Side-chain replacements in a minibinder against a MarR family regulator

The target is a DNA-binding transcriptional regulator of the MarR family from Betaproteobacteria.

Target sequence: MEKRTPPTLDQHLCFKLYSTSLKVTQLYKPILAPLNLTYPQYLVMVVLWQQEGLGIKGLAERLQQDSGSITPLVKRLEAEGYLVRDRDPNDERNRVLTLTDRGRKLRAEGLKVSEKIAEACAITAGDVERLAAGLDKLSSNLG

Starting binder sequence: SMKLTPETVRRALATLGLWAVIVLLRENERSKDAAVRSLRRRVKAIYESVDDSTDEVQAKILALANQ

Modelled complex:
């Protein structure tokens, strides 16, 4: 008579991913507060610091989120003066996202955020390699 | 415990780009090796540019590592 018990919560891989993600979000809150940015707003800026000129759909694809979730973030960032939604010169029905001078200048503060996060995580370059490889493999398997 | 060298800079860029480079620089911030300290300063100066996009910064760091 063998007693069968499911894995405890601490033994679930999916919970480890979920809970670690929440901890990362909480870590960002006090670091982003002086910039008056939420974590999702910060991620929008990260994408635009790499590549301006995306539409809402392209931005949503980069962030792996629905366009409906992205539009409010973009409106808030536009109201703060970090980006504008311009008409696509080749298709007046499309809007593309470009940074203002203020949005480009905020990049320096974004680099400081990255440094503070790296410090708080106390993670080594070797840890980064192993974790990234594992996450890439899992993500690839999930399609 | 990963030493900052041109090769490990290239590895970091290939792994997770600038984010991985920042981690590598932090791991080596207390190094007394003159070459490590010099490379760290030069890489940090590149990514602290406020006018470059992330892609431009990463390309400049790669070019430095390939010298």
């Amino acid at each position: 008579m063998e007693k069968r018990t499911p894995p405890t919560l601490d033994q679930h891989l999916c919970f480890k991913l979920y809970s670690t993600s929440l901890k990362v979000t909480q870590l960002y809150k006090p670091i982003l507060a002086p910039l008056n940015l939420t974590y999702p707003q910060y991620l929008v800026m990260v994408v635009l610091w790499q590549q301006e000129g995306l539409g809402i759909k392209g931005l949503a694809e980069r962030l792996q989120q629905d366009s409906g979730s992205i539009t409010p973030l973009v409106k808030r960032l536009e109201a703060e003066g970090y980006l504008v939604r311009d008409r696509d010169p080749n298709d007046e029905r499309n809007r593309v996202l470009t940074l203002t001078d203020r949005g480009r200048k905020l990049r320096a503060e974004g680099l400081k955020v990255s440094e503070k996060i790296a410090e708080a995580c106390a993670i080594t370059a070797g840890d980064v390699e192993r974790l990234a490889a594992g996450l890439d493999k899992l993500s690839s398997n999930l399609g | 415990s990963m030493k900052l060298t041109p090769e490990t800079v290239r590895r970091a860029l290939a792994t997770l780009g600038l984010w991985a480079v920042i981690v590598l620089l932090r791991e080596n911030e207390r190094s007394k090796d003159a070459a490590v300290r010099s490379l760290r300063r030069r890489v940090k100066a590149i990514y602290e540019s406020v006018d470059d996009s992330t892609d431009e910064v990463q390309a400049k760091i790669l070019a430095l590592a390939n010298q």

All structures and outcomes here are computational predictions, and none has been tested experimentally.

In step 1, R11Y+Y47D in the binder sharply decreases predicted affinity. In the parent, the best design so far, Arg11 on helix 1 forms a salt bridge with target Glu129, and Tyr47 on helix 3 hydrogen-bonds to target Glu115. The variant has no reliable docked position. Removing a positive charge and adding a negative one probably suits this acidic surface poorly, and the starting design remains the parent.

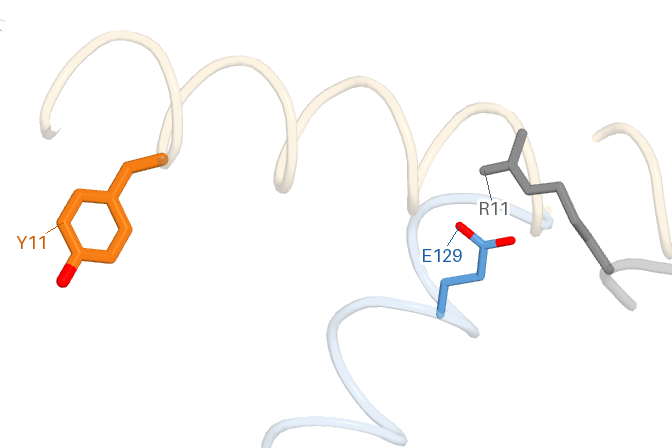
R11Y near target Glu129, with the variant overlaid on the parent's pose; in close-ups the old side chain is gray, the new one orange and target residues blue. In every panel, a dashed line is a polar contact in that particular model; the text follows the consensus of the predictions, so the two can differ.

Step 2, L24S+D52Q, gives weaker predicted binding. On helix 2, Leu24 rests against target Ala125, which the small, polar serine only grazes. Loop residue 52 keeps its backbone hydrogen bond to target Arg107. The binder also shifts, losing the contacts of its Met2 with target Ala125 and Val23 with target Ile123, and the salt bridge from Arg26 to target Glu119.

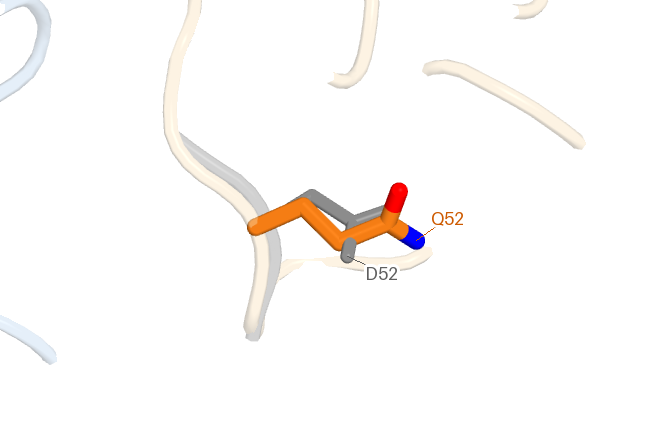
D52Q, with no target residue near enough to be drawn.

With W19F+S53N in step 3, predicted binding is improved. On helix 2, Trp19 lies against target Ile123, whereas Phe19 meets target Ile117 and Ala118, suggesting that the smaller ring fits this nonpolar patch better. Loop residue 53 stays peripheral, and binder Ser49 loses its backbone hydrogen bond to target Arg107. Both replacements are carried forward, their separate effects unknown.

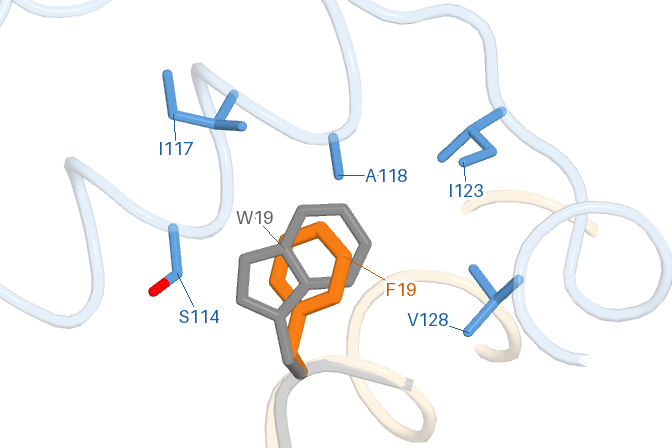
W19F among target Ser114, Ile117, Ala118, Ile123 and Val128.

In step 4, T15A+S49D+D52L outperforms the parent in silico. Ala15 on helix 1 keeps the threonine's contact with target Glu129 but not with Val128. In the loop, Asp49 comes just within reach of target Arg107, a complementary charge, and Leu52 retains the backbone bond to it. Binder Glu27 gains packing against target Ala125. These modest changes single out no cause, and the variant becomes the parent.

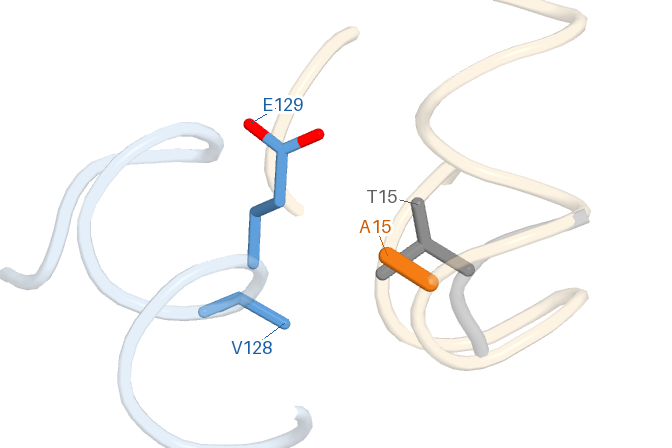
T15A beside target Val128 and Glu129.

Step 5, E27N+Y47D, is predicted to be severely damaging. In the parent, Glu27 on helix 2 lies against target Thr124 and Ala125 and hydrogen-bonds to the backbone of the latter, while Tyr47 touches target Leu111 and bonds to Glu115. No dependable complex emerges. The recurrence of Y47D from step 1 suggests that a carboxylate is unwelcome near target Glu115, although the shorter Asn27 may also contribute.

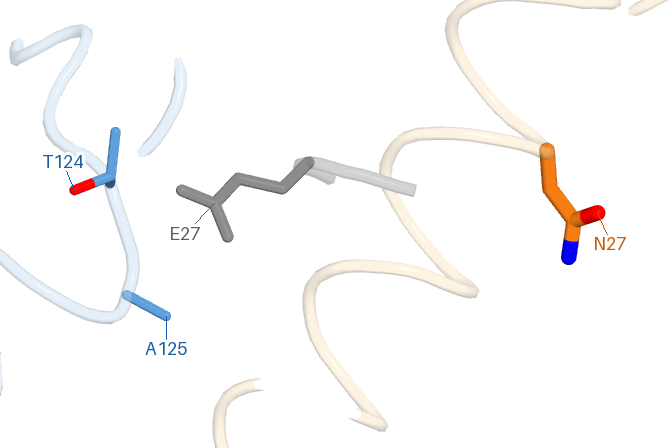
E27N near target Thr124 and Ala125, with the variant overlaid on the parent's pose.

Predicted affinity increases with L16A+Y47L in step 6. Shortening loop residue 16 gives up most of its contact with target Val128 and Ala132. Leu47 loses the tyrosine's hydrogen bond to target Glu115 but stays against Leu111 and gains a backbone bond to Arg107. Binder Ile22 now also reaches target Leu111, and Asp49 bonds through the backbone to target Arg107. Closer seating around Leu111 may outweigh the losses. Both replacements enter the parent.

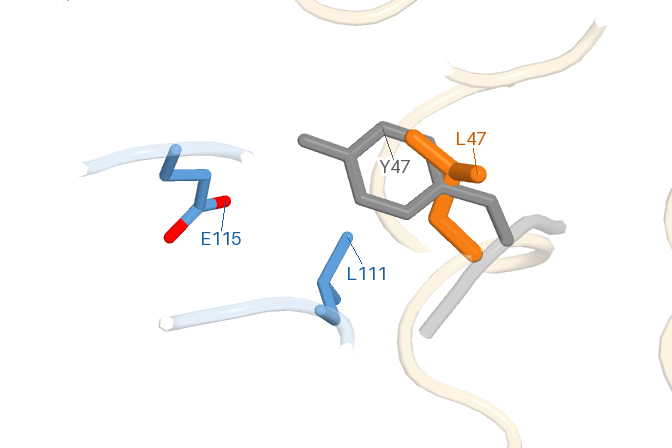
Y47L beside target Leu111 and Glu115.

For I22V+L24M+R26Q in step 7, predicted binding is reduced. All three sit on helix 2. Val22 still meets target Ser114 and Glu115 but falls short of Leu111, and Met24 only brushes target Ala125. Gln26 trades the arginine's packing against target Ala118 and Glu119 for a hydrogen bond to the Glu115 backbone. Thinner packing plausibly explains the decline, despite added contact between binder Arg11 and target Glu129.

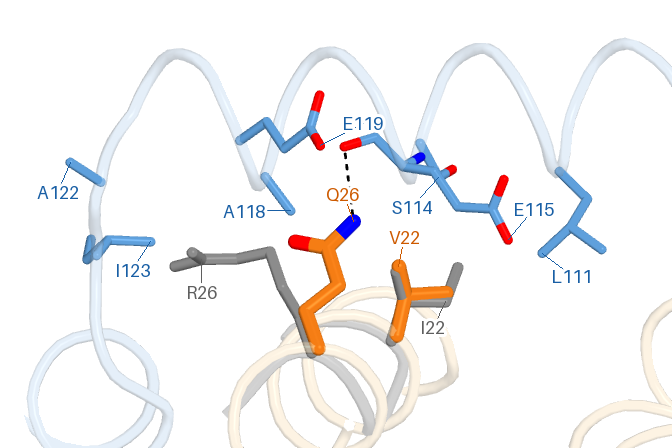
I22V and R26Q, with target residues including Leu111, Glu115, Ala118 and Glu119.

Step 8, R26W+L52D+D55Q, underperforms by a wide margin in silico. The parent has Arg26 against target Ala118 and Glu119, Leu52 backbone-bonded to target Arg107, and Asp55 on helix 4 hydrogen-bonded to target Gln50. The variant cannot be placed with confidence. A bulky, neutral tryptophan may suit the acidic site less well than arginine, but the cause is unresolved.

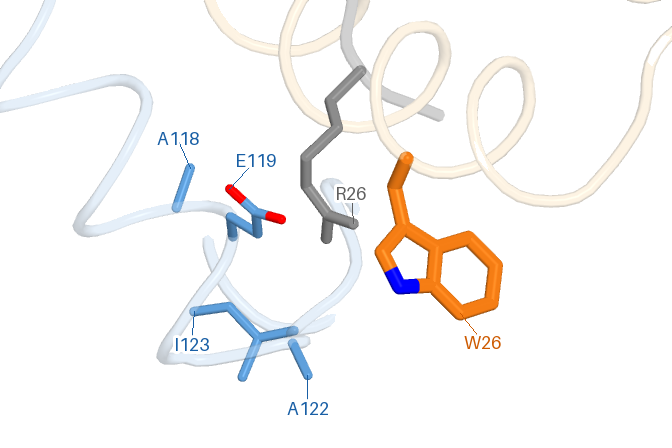
R26W near target Ala118, Glu119, Ala122 and Ile123, with the variant overlaid on the parent's pose.

Predicted binding is much weaker with A15E+L24K in step 9. Where Ala15 fits against target Glu129, Glu15 brings two negative charges together, a likely source of repulsion. Lys24 still touches target Ala125, though it puts a charge beside a nonpolar residue, and binder Met2 loses its contact there.

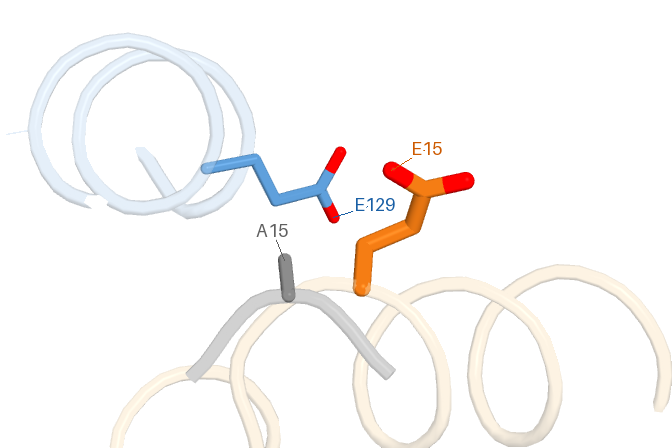
A15E beside target Glu129.

In step 10, M2P+T54E causes a large decrease in predicted affinity. Pro2, near the binder's N terminus, touches target Ala125 as methionine does. On helix 4, Glu54 keeps the backbone-to-backbone bond with target Trp49 and adds packing and a salt bridge with target Arg107, but loses the threonine's additional hydrogen bond to the Trp49 backbone. That bond may matter, yet the contacts do not account for so large a drop.

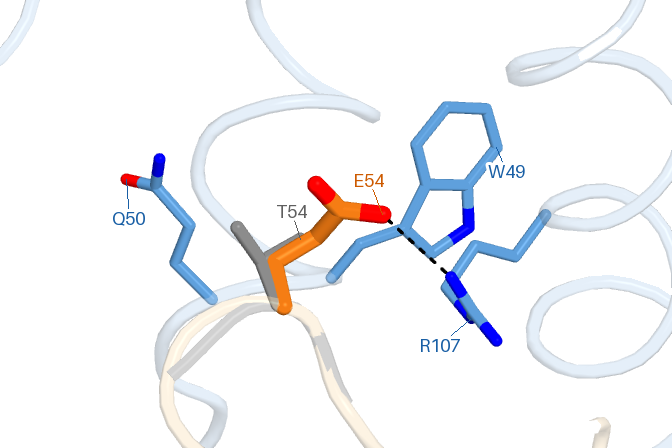
T54E with target Trp49, Gln50 and Arg107.

Step 11, L47M+L52D, greatly reduces predicted binding. Both parent leucines make backbone bonds to target Arg107, and Leu47 also meets target Leu111, but the variant finds no credible binding position. L52D is shared with step 8, yet aspartate occupies this position in the starting design. Any penalty therefore probably depends on later changes, perhaps the nearby charge of binder Asp49. An effect of the more flexible Met47 cannot be excluded.

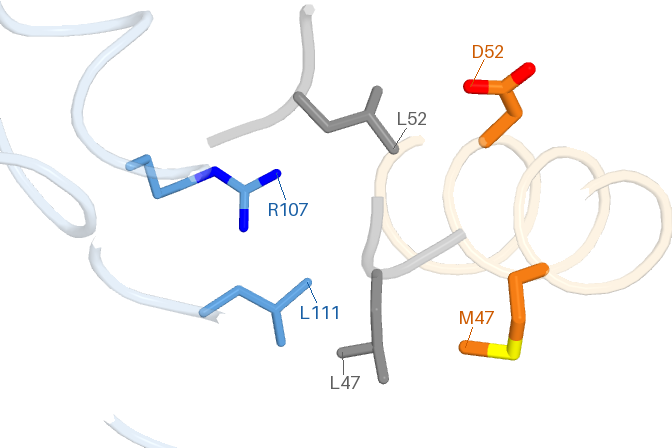
L47M and L52D near target Arg107 and Leu111, with the variant overlaid on the parent's pose.

F19S+V57A, in step 12, underperforms the parent in silico. Ser19 makes no lasting contact where phenylalanine covers target Ile117 and Ala118. Residue 57 on helix 4 is only marginally in touch with target Arg107 either way, so the vacated hydrophobic patch is the likelier explanation.

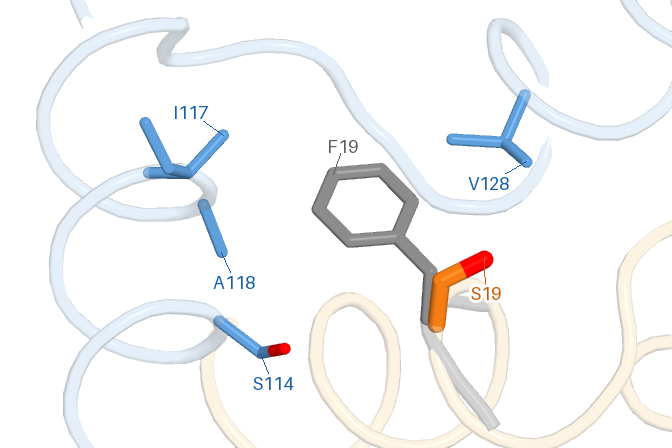
F19S with target Ser114, Ile117, Ala118 and Val128.

In step 13, L24M+R26M+E27A is predicted to be highly damaging. Met24 holds the contact with target Ala125, and Met26 lies along target Glu115, Ala118 and Glu119, although without a complementary charge. Ala27 loses the glutamate's packing and its hydrogen bond to the target backbone, and binder Val23 parts from target Val128. The loss at position 27 is a plausible main cause.

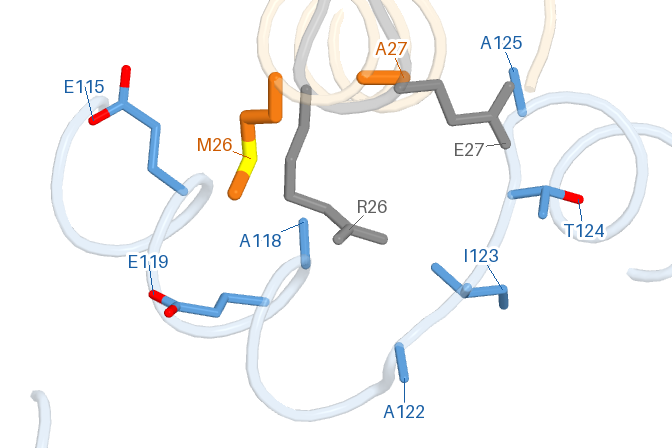
R26M and E27A, with target residues including Glu115, Ala118, Glu119, Thr124 and Ala125.

Predicted affinity decreases steeply in step 14, F19R+V23L+D55S. No convincing complex remains to compare with the parent, where Phe19 covers target Ile117 and Ala118, Val23 sits against target Thr124, Ala125 and Val128, and Asp55 bonds to target Gln50. Arginine would put a charge in a nonpolar patch, leucine might crowd the space beside it, and serine may not reach Gln50.

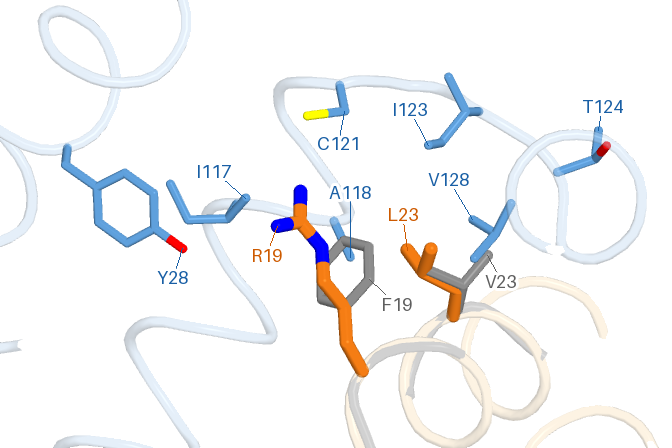
F19R and V23L near target residues including Ile117, Ala118, Thr124 and Val128, with the variant overlaid on the parent's pose.

Step 15, M2Y+A20F+V57Q, weakens predicted binding. Tyr2 extends beyond target Ala125 to Gly126 and hydrogen-bonds to Glu129. On helix 2, Phe20 spreads over target Ala125, Val128 and Glu129, where alanine only skims Val128. Gln57 gains a hydrogen bond to target Arg107, while binder Ala15 loses touch with target Glu129. The contacts, mostly gains, leave the result unexplained.

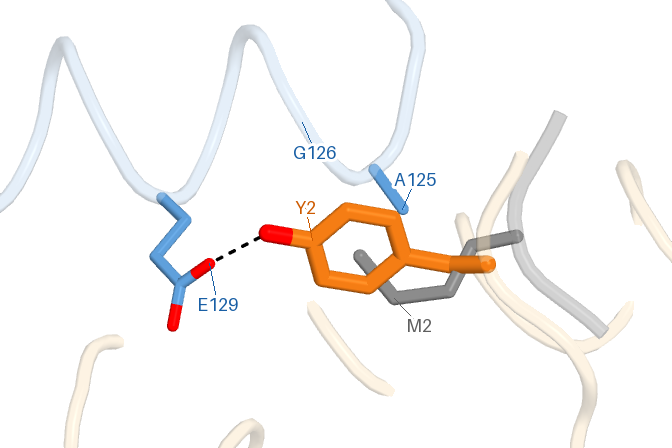
M2Y with target Ala125, Gly126 and Glu129.

With L24F+L47Y+E48Q in step 16, predicted affinity decreases. Phe24 stays against target Ala125, and Gln48 on helix 3 remains peripheral. Tyr47 recovers its hydrogen bond to target Glu115 but loses the backbone bond to Arg107. Binder Ile22 leaves target Leu111, and Val23 exchanges target Ala125 for Ala118. This partly reverses step 6 and is consistent with leucine seating better at position 47.

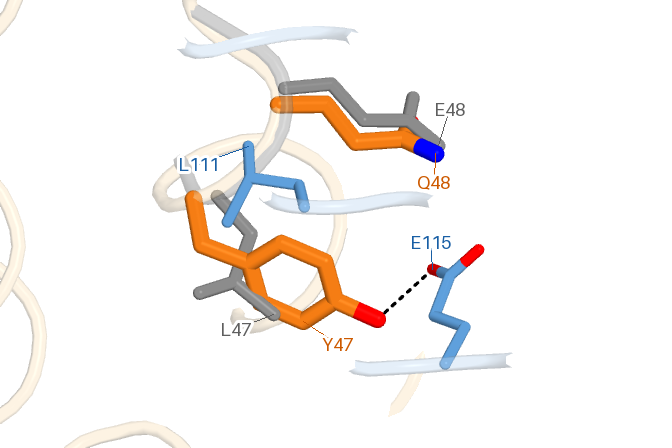
L47Y and E48Q beside target Leu111 and Glu115.

In step 17, L24F+E27S leaves predicted binding far weaker. Phe24 again touches target Ala125, but Ser27 keeps none of the glutamate's contacts with target Thr124 and Ala125. Since L24F accompanies a smaller decline in step 16, losing Glu27 probably adds to the damage, as steps 5 and 13 also suggest.

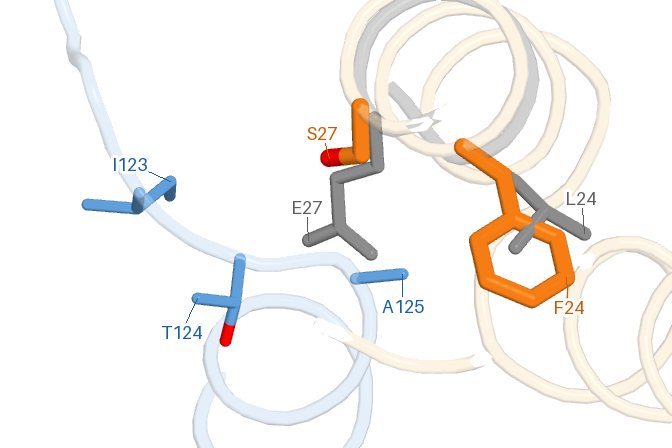
E27S and L24F with target Ile123, Thr124 and Ala125.

The best design overall is the one from step 6, carrying T15A+L16A+W19F+Y47L+S49D+D52L+S53N. Its interface is modelled with confidence, and its predicted binding is much stronger than that of the starting design.

Final binder sequence: SMKLTPETVRRALAAAGLFAVIVLLRENERSKDAAVRSLRRRVKAILEDVDLNTDEVQAKILALANQ

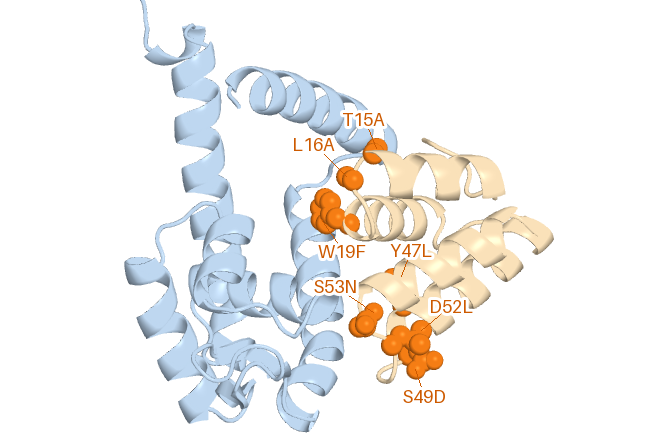
The final complex, with the target pale blue, the binder pale orange and side chains that differ from the start as orange spheres.

The predictions favor a binder whose helix 2 lays well-fitted nonpolar side chains along the target from Leu111 to Val128: isoleucine at 22, a moderately sized aromatic ring at 19, valine at 23 and leucine at 24. They also favor glutamate at 27, long enough to reach the backbone of target Ala125. Binder Arg11, Arg26 and Lys44 complement target Glu129, Glu119 and Glu115, respectively, and position 15 suits a small, neutral residue. At the other end, Leu47 rests against target Leu111, binder residues 47, 49 and 52 make backbone bonds to target Arg107, and Thr54 and Asp55 engage target Trp49 and Gln50.

Because every replacement is tested in combination, these preferences are inferences. The predictions disfavor acidic residues at binder positions 15 and 47, aspartate at 52 alongside Asp49, small polar or charged residues at 19, and shorter side chains at 27. Extra contacts from larger side chains do not by themselves improve predicted binding.